# Editing a nanobody against a short subunit dehydrogenase

The starting design is a 124-residue nanobody modelled against helices and a strand of a short subunit dehydrogenase from Hyphomicrobiales, possibly one domain of that protein.

Target sequence: MIKDKVIIITGASSGIGEATAKQLASKGGKVVLGARRIDKLKQISEDIVAAGGQAVYQELDVTNPAHSKAIAALAQESFGRVDAIFLMPASCRHRRFRPLR

Starting nanobody: EVQLVESGGGLVRAGGSLRLSCAASLRPSDFINARFGWFRQDPGKEREFVAAIMWIGSRTSYPDSVKGRFTISKDNARNAVYLQMNNLKPEDTAVYYCAVRDPSKPDPDGYEYWGQGTQVTVSS

The predicted pose of the binder on its target:
């Protein structure tokens, strides 16, 4: 059940990342979008919110541990938890799922 | 440019209540994940965090010194944030500031935009 789950999505500005974020939000997920391209993240987040979903976003360079800490803090500040991390590369890389407990 | 205007300060007896307002010039689309805060400062002291609210998700945060007495809230239609202050004490006397940050960049520490402040004075 996706409803009320808080999901961090890396590579969220990619086509697959955007489609995943919008689908999760349409199912009641609360999405936290990370990627290098802030302008693209803003547009995706606006689309989600306009459709009645919940999204926040932050610049994320996955090679920078400080960015990973910061986006986790944003998820906590905005929604109070982190249920999963979807690792979607900016280019065609295999997806990984990393549920948090 | 983001502008914040506080109002609602004044003189009140201990045990009384005040409601502060912060009118913001930003639109939600400008800072979709904006974090608003209230801070207070006595002359000669460092600014003290009082309350915060995330615009999306509406989560709130308070230090122990005001928890249970102060409530932050928002009004999407008016682009406004409020601080309801109940059971006021003389030590709550301070200038109260509204502030906002845009956490779209991963620098979490600073608030970028500040209001000019509104005086709250609590008499014994």
């Amino acid at each position: 059940m996706i409803k009320d789950k808080v999901i961090i999505i890396t590579g969220a500005s990619s086509g697959i990342g955007e489609a995943t974020a919008k689908q999760l939000a349409s199912k009641g997920g609360k999405v936290v979008l990370g990627a290098r391209r802030i302008d693209k993240l803003k547009q995706i987040s606006e689309d989600i919110v306009a459709a009645g979903g919940q999204a926040v976003y932050q610049e994320l360079d996955v090679t920078n541990p400080a960015h990973s800490k910061a986006i986790a803090a944003l998820a906590q500040e905005s929604f109070g938890r982190v249920d999963a991390i979807f690792l979607m590369p900016a280019s065609c890389r295999h997806r990984r799922f990393r549920p948090l407990r | 440019e983001v502008q914040l205007v506080e109002s609602g300060g004044g003189l009140v007896r201990a045990g009384g209540s005040l409601r502060l307002s912060c009118a913001a010039s930003l639109r939600p689309s400008d800072f979709i994940n904006a974090r608003f805060g209230w801070f207070r400062q006595d002359p000669g002291k460092e600014r003290e965090f009082v309350a915060a609210i995330m615009w999306i998700g509406s989560r709130t945060s308070y230090p122990d010194s005001v928890k249970g007495r102060f409530t932050i809230s928002k009004d999407n239609a008016r682009n406004a944030v409020y601080l309801q202050m109940n059971n006021l004490k003389p030590e709550d006397t301070a200038v109260y500031y509204c502030a906002v940050r845009d956490p779209s960049k991963p620098d979490p520490d600073g608030y970028e935009y500040w209001g000019q402040g509104t005086q709250v004075t609590v008499s014994s």

Structures and outcomes alike are computer predictions, with nothing measured in a lab. Numbering is sequential along each chain, not by antibody convention.

In the binder's CDR1 loop, I32 rests on target S45, E46 and Y57, and N33 hydrogen-bonds to the target Y57 backbone. In CDR2, M54, I56 and R59 cover target V56 and Q76 through G80. CDR3 runs along target Y57 through E59, and its R101 forms a salt bridge with target E77.

Each variant is built on the best design so far, the incumbent.

## Variant 1: S29K and R59N

Following S29K and R59N, how does binding compare with the incumbent's?

Result: It is predicted to be worse. Binder N59 hydrogen-bonds to the backbone of target Q76 and E77 but lacks arginine's reach to target F79 and G80. Binder position 29 stays peripheral, and I32 leaves target Y57. Lost packing may be responsible, though neither edit is isolated.

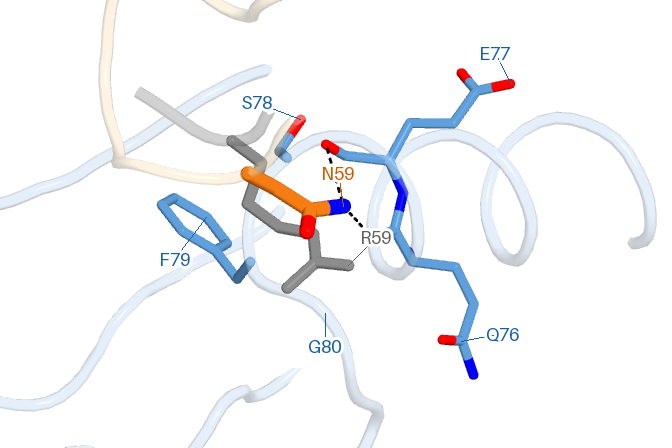
R59N beside target Q76 through G80, with the old side chain gray, the new one orange and target residues blue. Each close-up shows one of several predicted models, with close polar atoms joined by dashes; some don't hold up in repeat predictions, and the text doesn't count them.

## Variant 2: N33R and R35T

Do N33R and R35T give better affinity than the incumbent has?

Result: No, predicted affinity is far poorer. In the incumbent, binder N33 bonds to target Y57, while binder R35 grazes target E77. The variant cannot be placed reliably, so crowding by the long arginine is only a possibility.

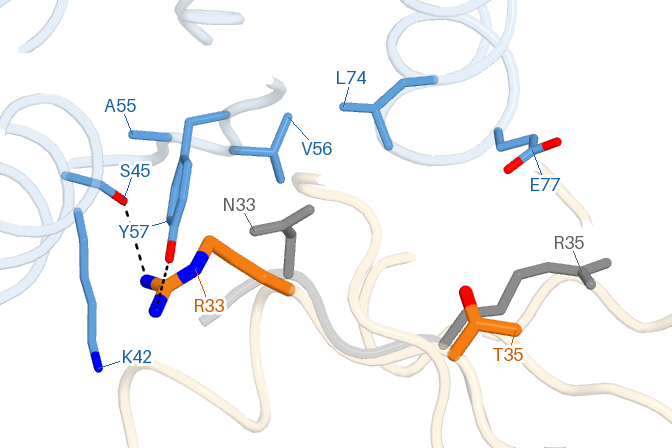
N33R and R35T with target V56, Y57, L74 and E77.

## Variant 3: N33F and P106L

How do N33F and P106L look for binding?

Result: Poor; modelled binding deteriorates. The edits replace a small polar partner of target Y57 and a CDR3 proline lying against target Q58, E59 and H67. The new arrangement is uncertain, and either edit could be responsible.

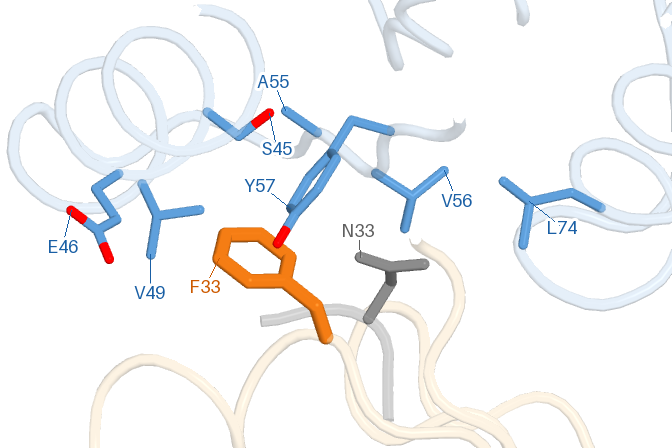
N33F near target S45, V49, V56 and Y57.

## Variant 4: I32L and I56Y

Suppose someone swaps in I32L and I56Y. Is that an upgrade for binding?

Result: No, a predicted downgrade. Binder I32 originally meets target S45, E46 and Y57, and binder I56 meets hydrophobic target V56 and F79. Tyrosine may be too bulky there, but no dependable structure confirms this.

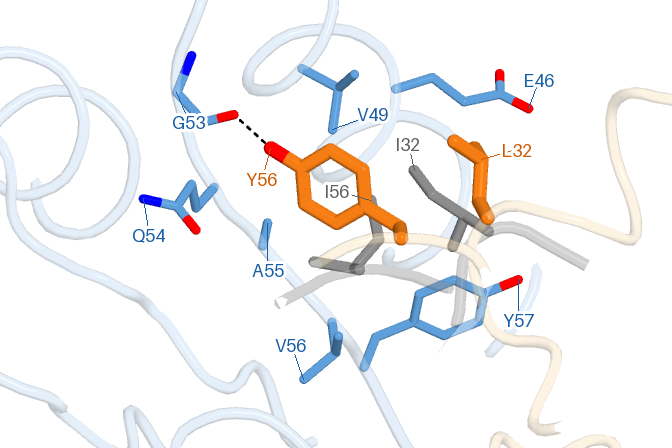
I32L and I56Y with target E46, V49 and G53 through Y57.

## Variant 5: D30N and N33P

With D30N and N33P, how does the binder compare with the incumbent?

Result: It is predicted to bind far worse. D30N removes a negative charge near target K42, and N33P removes the side chain bonding to target Y57. Proline could also distort CDR1, but the variant's placement is too uncertain to establish a cause.

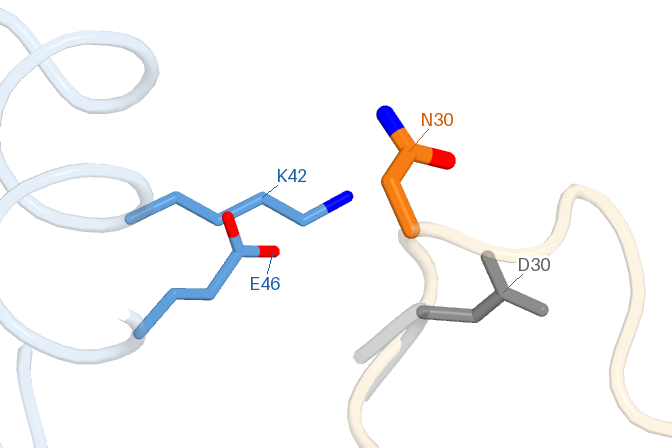
D30N near target K42 and E46, with the variant laid onto the earlier design's pose.

## Variant 6: M54I

Does M54I improve on the incumbent's affinity?

Result: Yes, computed affinity is better, and M54I carries forward. Both side chains lie against target E77 and S78. Binder R59 moves its hydrogen bond from the backbone of target Q76 to that of E77, and stops packing against E77. The stiffer, branched isoleucine may fit better, although such similar contacts do not explain the gain.

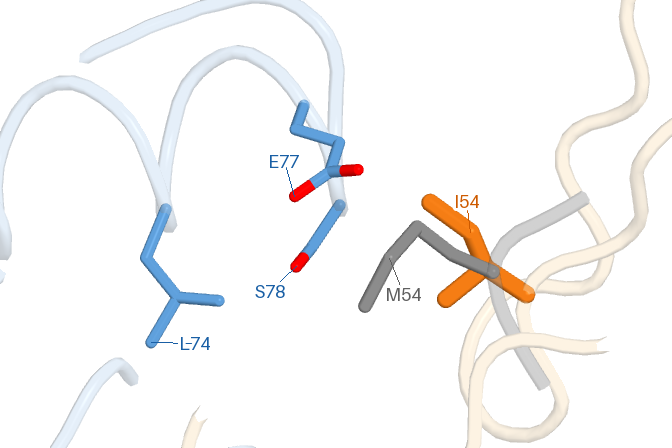
M54I beside target L74, E77 and S78.

## Variant 7: N33W and P103Q

What is the outlook for binding with N33W and P103Q?

Result: Poor; predicted binding deteriorates sharply. Binder Q103 keeps proline's contacts with target Q58 and L74. Binder W33 spreads over target S45, V56 and Y57 without the former hydrogen bond. Meanwhile, binder I32 loses target S45 and E46, and binder I54 loses target S78, suggesting that the large ring pushes other residues away.

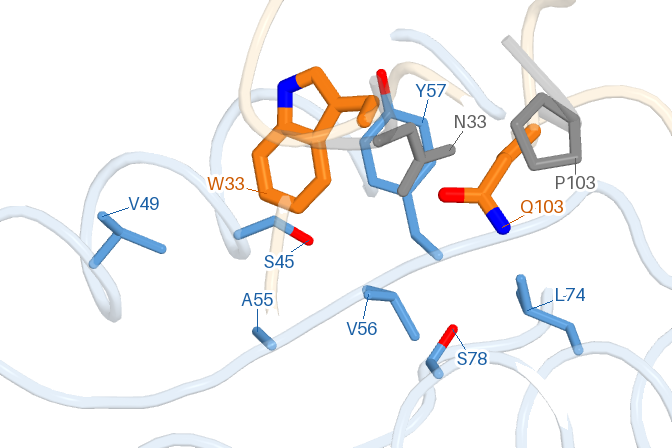
N33W and P103Q with target S45, V56, Y57 and L74.

## Variant 8: P103A

Would swapping in P103A be an upgrade?

Result: No, the prediction is more of a wash, and the incumbent stays. In CDR3, alanine keeps the backbone hydrogen bond to target Q58 but falls short of target L74. Binder I56 also loses target Q54, and binder R101 loses its salt bridge, at little apparent net cost.

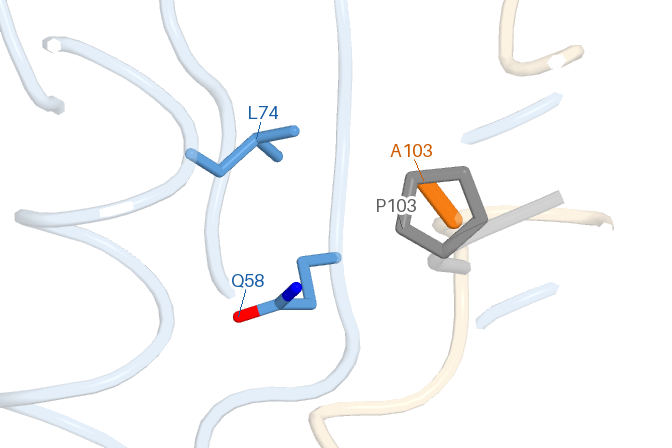
P103A beside target Q58 and L74.

## Variant 9: F31L and P103L

Following F31L and P103L, how does binding compare?

Result: It is predicted to be better, and both edits join the incumbent. Binder L103 retains the backbone bond to target Q58 and the packing against target L74, a natural hydrophobic partner. Binder position 31 has no consistent target contact before or after, but could influence CDR1's shape, so neither edit earns sole credit. The gain comes although binder I56, R101 and K105 lose interactions with target Q54, E77 and I38, respectively.

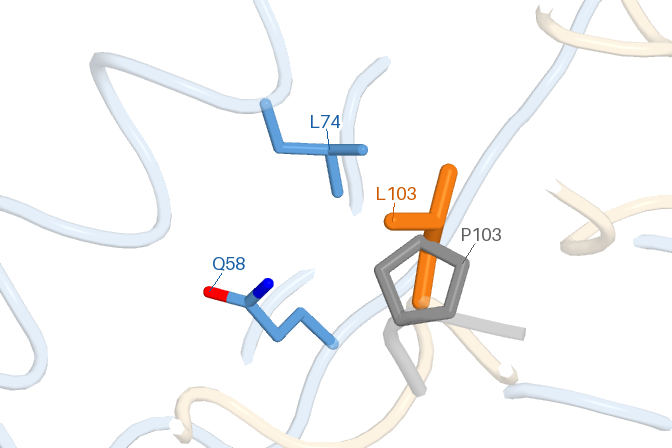
P103L beside target Q58 and L74.

## Variant 10: N33G

Does N33G give better affinity than the incumbent has?

Result: No, expected affinity is about equal, so N33 stays. Glycine gives up the hydrogen bond and most of the contact with target Y57. That bond therefore appears dispensable, at least when the replacement is tiny.

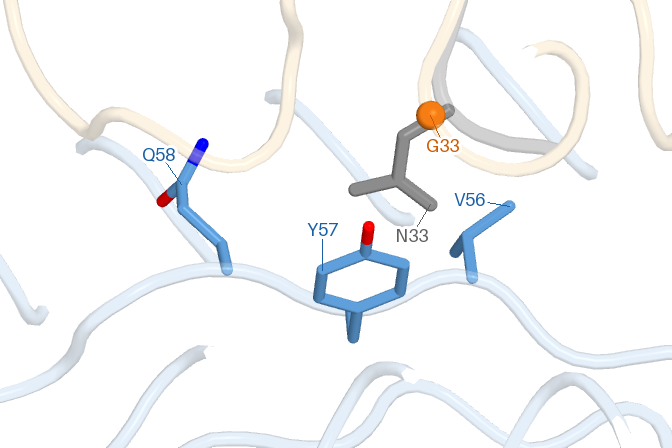
N33G next to target V56, Y57 and Q58.

## Variant 11: I32V

How does I32V look for binding?

Result: Unremarkable, with modelled binding essentially unchanged and the edit left behind. The incumbent's I32 touches target S45, E46, V49 and Y57. The shorter valine keeps only V49, while binder I56 gains target Q54. Hydrophobic contact with target V49 may be enough here.

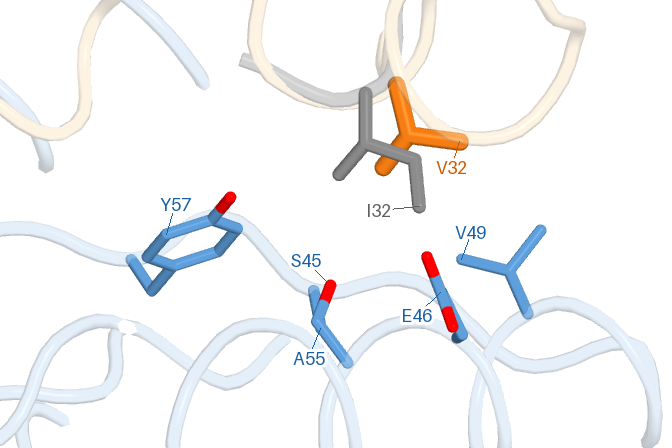
I32V among target S45, E46, V49 and Y57.

## Variant 12: N33L

Suppose N33L goes in. Is that an upgrade?

Result: No, a computed downgrade. Leucine lies against target V56 and Y57 without asparagine's hydrogen bond. As in the tryptophan variant, binder I32 loses target S45 and E46, and binder I54 loses target S78. Since glycine is tolerated, the likelier problem is nonpolar bulk against the target's polar backbone.

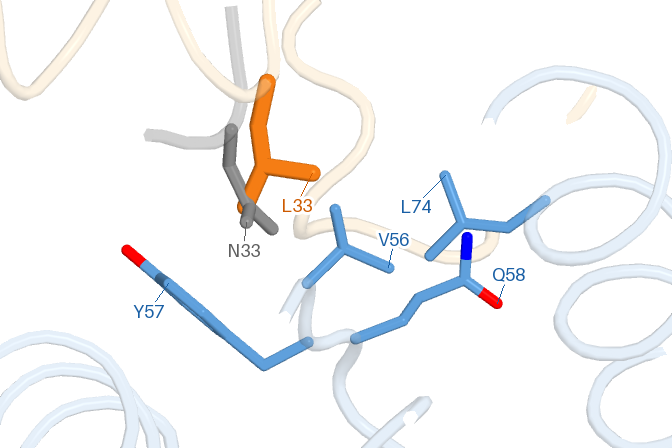
N33L with target V56, Y57, Q58 and L74.

## Variant 13: G57S

After G57S, how does the binder compare with the incumbent?

Result: It is predicted to bind better, and G57S is kept. The CDR2 glycine only skims target Q54, S78 and F79. Serine hydrogen-bonds to the target S78 backbone and nestles against F79, plausibly securing the loop at the helix end. Binder I56 shifts from target V56 to V49.

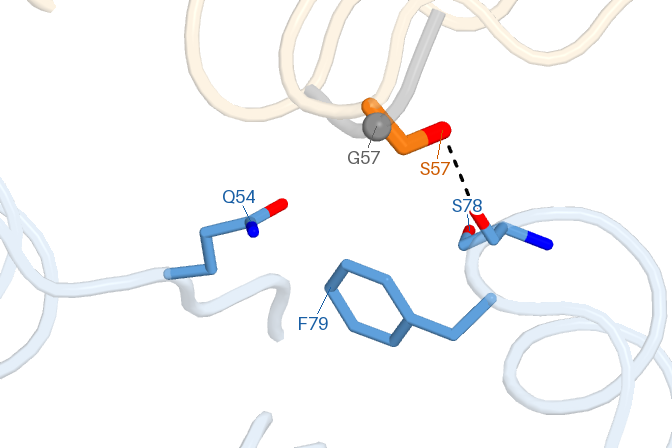
G57S beside target Q54, S78 and F79.

## Variant 14: S57Y

Does S57Y raise affinity above the incumbent's?

Result: No, predicted affinity is poorer. The binder's tyrosine touches target Q54, A55, V56 and F79, and bonds to the backbone of A55 instead of S78. Binder I32 loses target S45 and V49, and binder I56 loses target F79. The ring seems to win its contacts at its neighbours' expense.

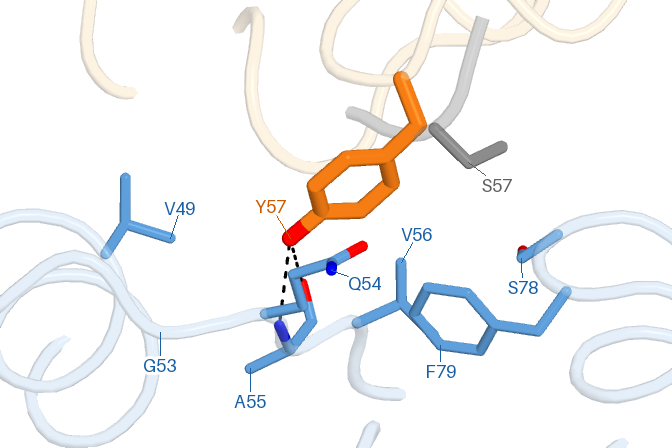
S57Y with target Q54, A55, V56, S78 and F79.

## Variant 15: I32L and R59N

How do I32L and R59N look together?

Result: Unremarkable; computed binding is about the same, and neither is kept. Binder L32 holds target V49 but loses S45 and E46. Binder N59 keeps the bond to the target E77 backbone but loses S78 through G80. Both edits appeared earlier in poorer variants, so their partners or the earlier background may account for those results.

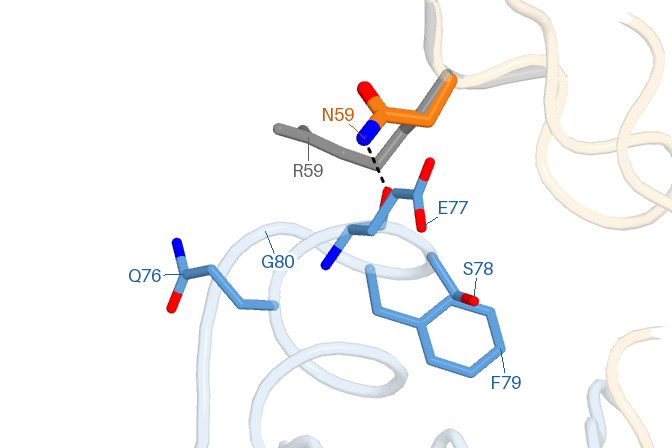
R59N alongside target Q76 through G80.

## Variant 16: R35S and P108L

Would swapping in R35S and P108L upgrade binding?

Result: Yes, a predicted upgrade, and both carry forward. In the incumbent, binder R35 forms a salt bridge with target E77. Serine hardly reaches that glutamate, and binder R101 regains the bridge, perhaps because the arginines no longer compete. Binder position 108 has no consistent target contact either way, but an indirect contribution cannot be excluded.

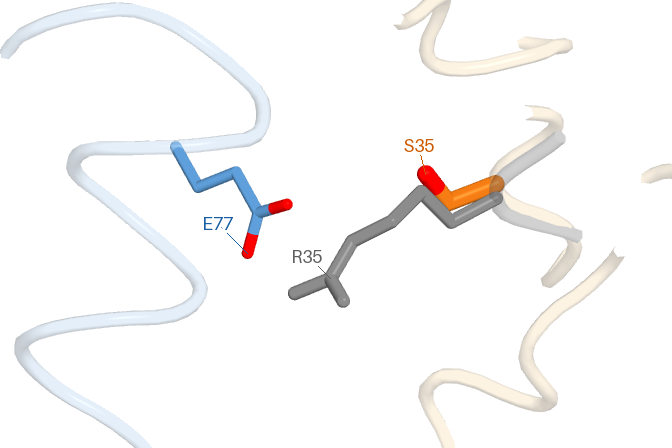
R35S near target E77.

## The resulting design

The overall best carries F31L, R35S, M54I, G57S, P103L and P108L. It is predicted to bind far better than the start, with a confidently modelled interface.

Final sequence: EVQLVESGGGLVRAGGSLRLSCAASLRPSDLINASFGWFRQDPGKEREFVAAIIWISSRTSYPDSVKGRFTISKDNARNAVYLQMNNLKPEDTAVYYCAVRDLSKPDLDGYEYWGQGTQVTVSS

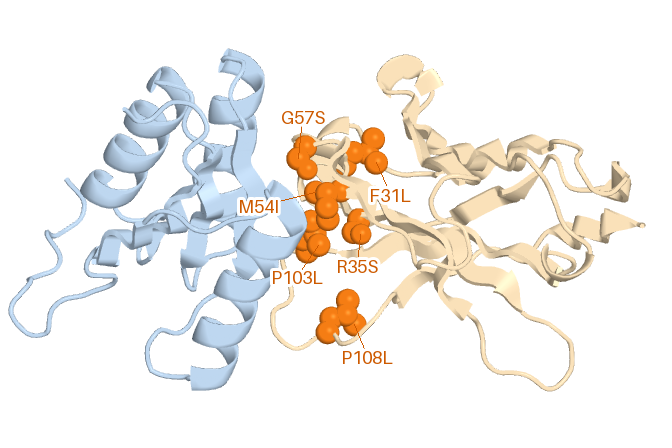
The final complex, with the target pale blue, the binder pale orange and side chains that differ from the start as orange spheres.

## What this target wants

Around target E77 through G80, the predictions favor a compact CDR2: isoleucine at binder 54, the retained hydrophobic I56, and a small hydrogen-bonding serine at 57. Binder 59 bonds to the target backbone as either arginine or asparagine, with arginine packing more widely. Binder R101 appears to be a sufficient charged partner for target E77.

Along the target strand, the favored design keeps backbone hydrogen bonds from binder 103 and 104, with binder L103 against target L74 and binder P106 against target H67. In CDR1, the models favor an aliphatic residue at 32 facing target V49, and asparagine or glycine at 33.

The predictions argue against leucine at binder 33 and tyrosine at binder 57, where added contacts coincide with losses elsewhere. Aromatics, arginine and proline at binder 33, and tyrosine at binder 56, also look unfavorable, though that evidence comes only from paired edits.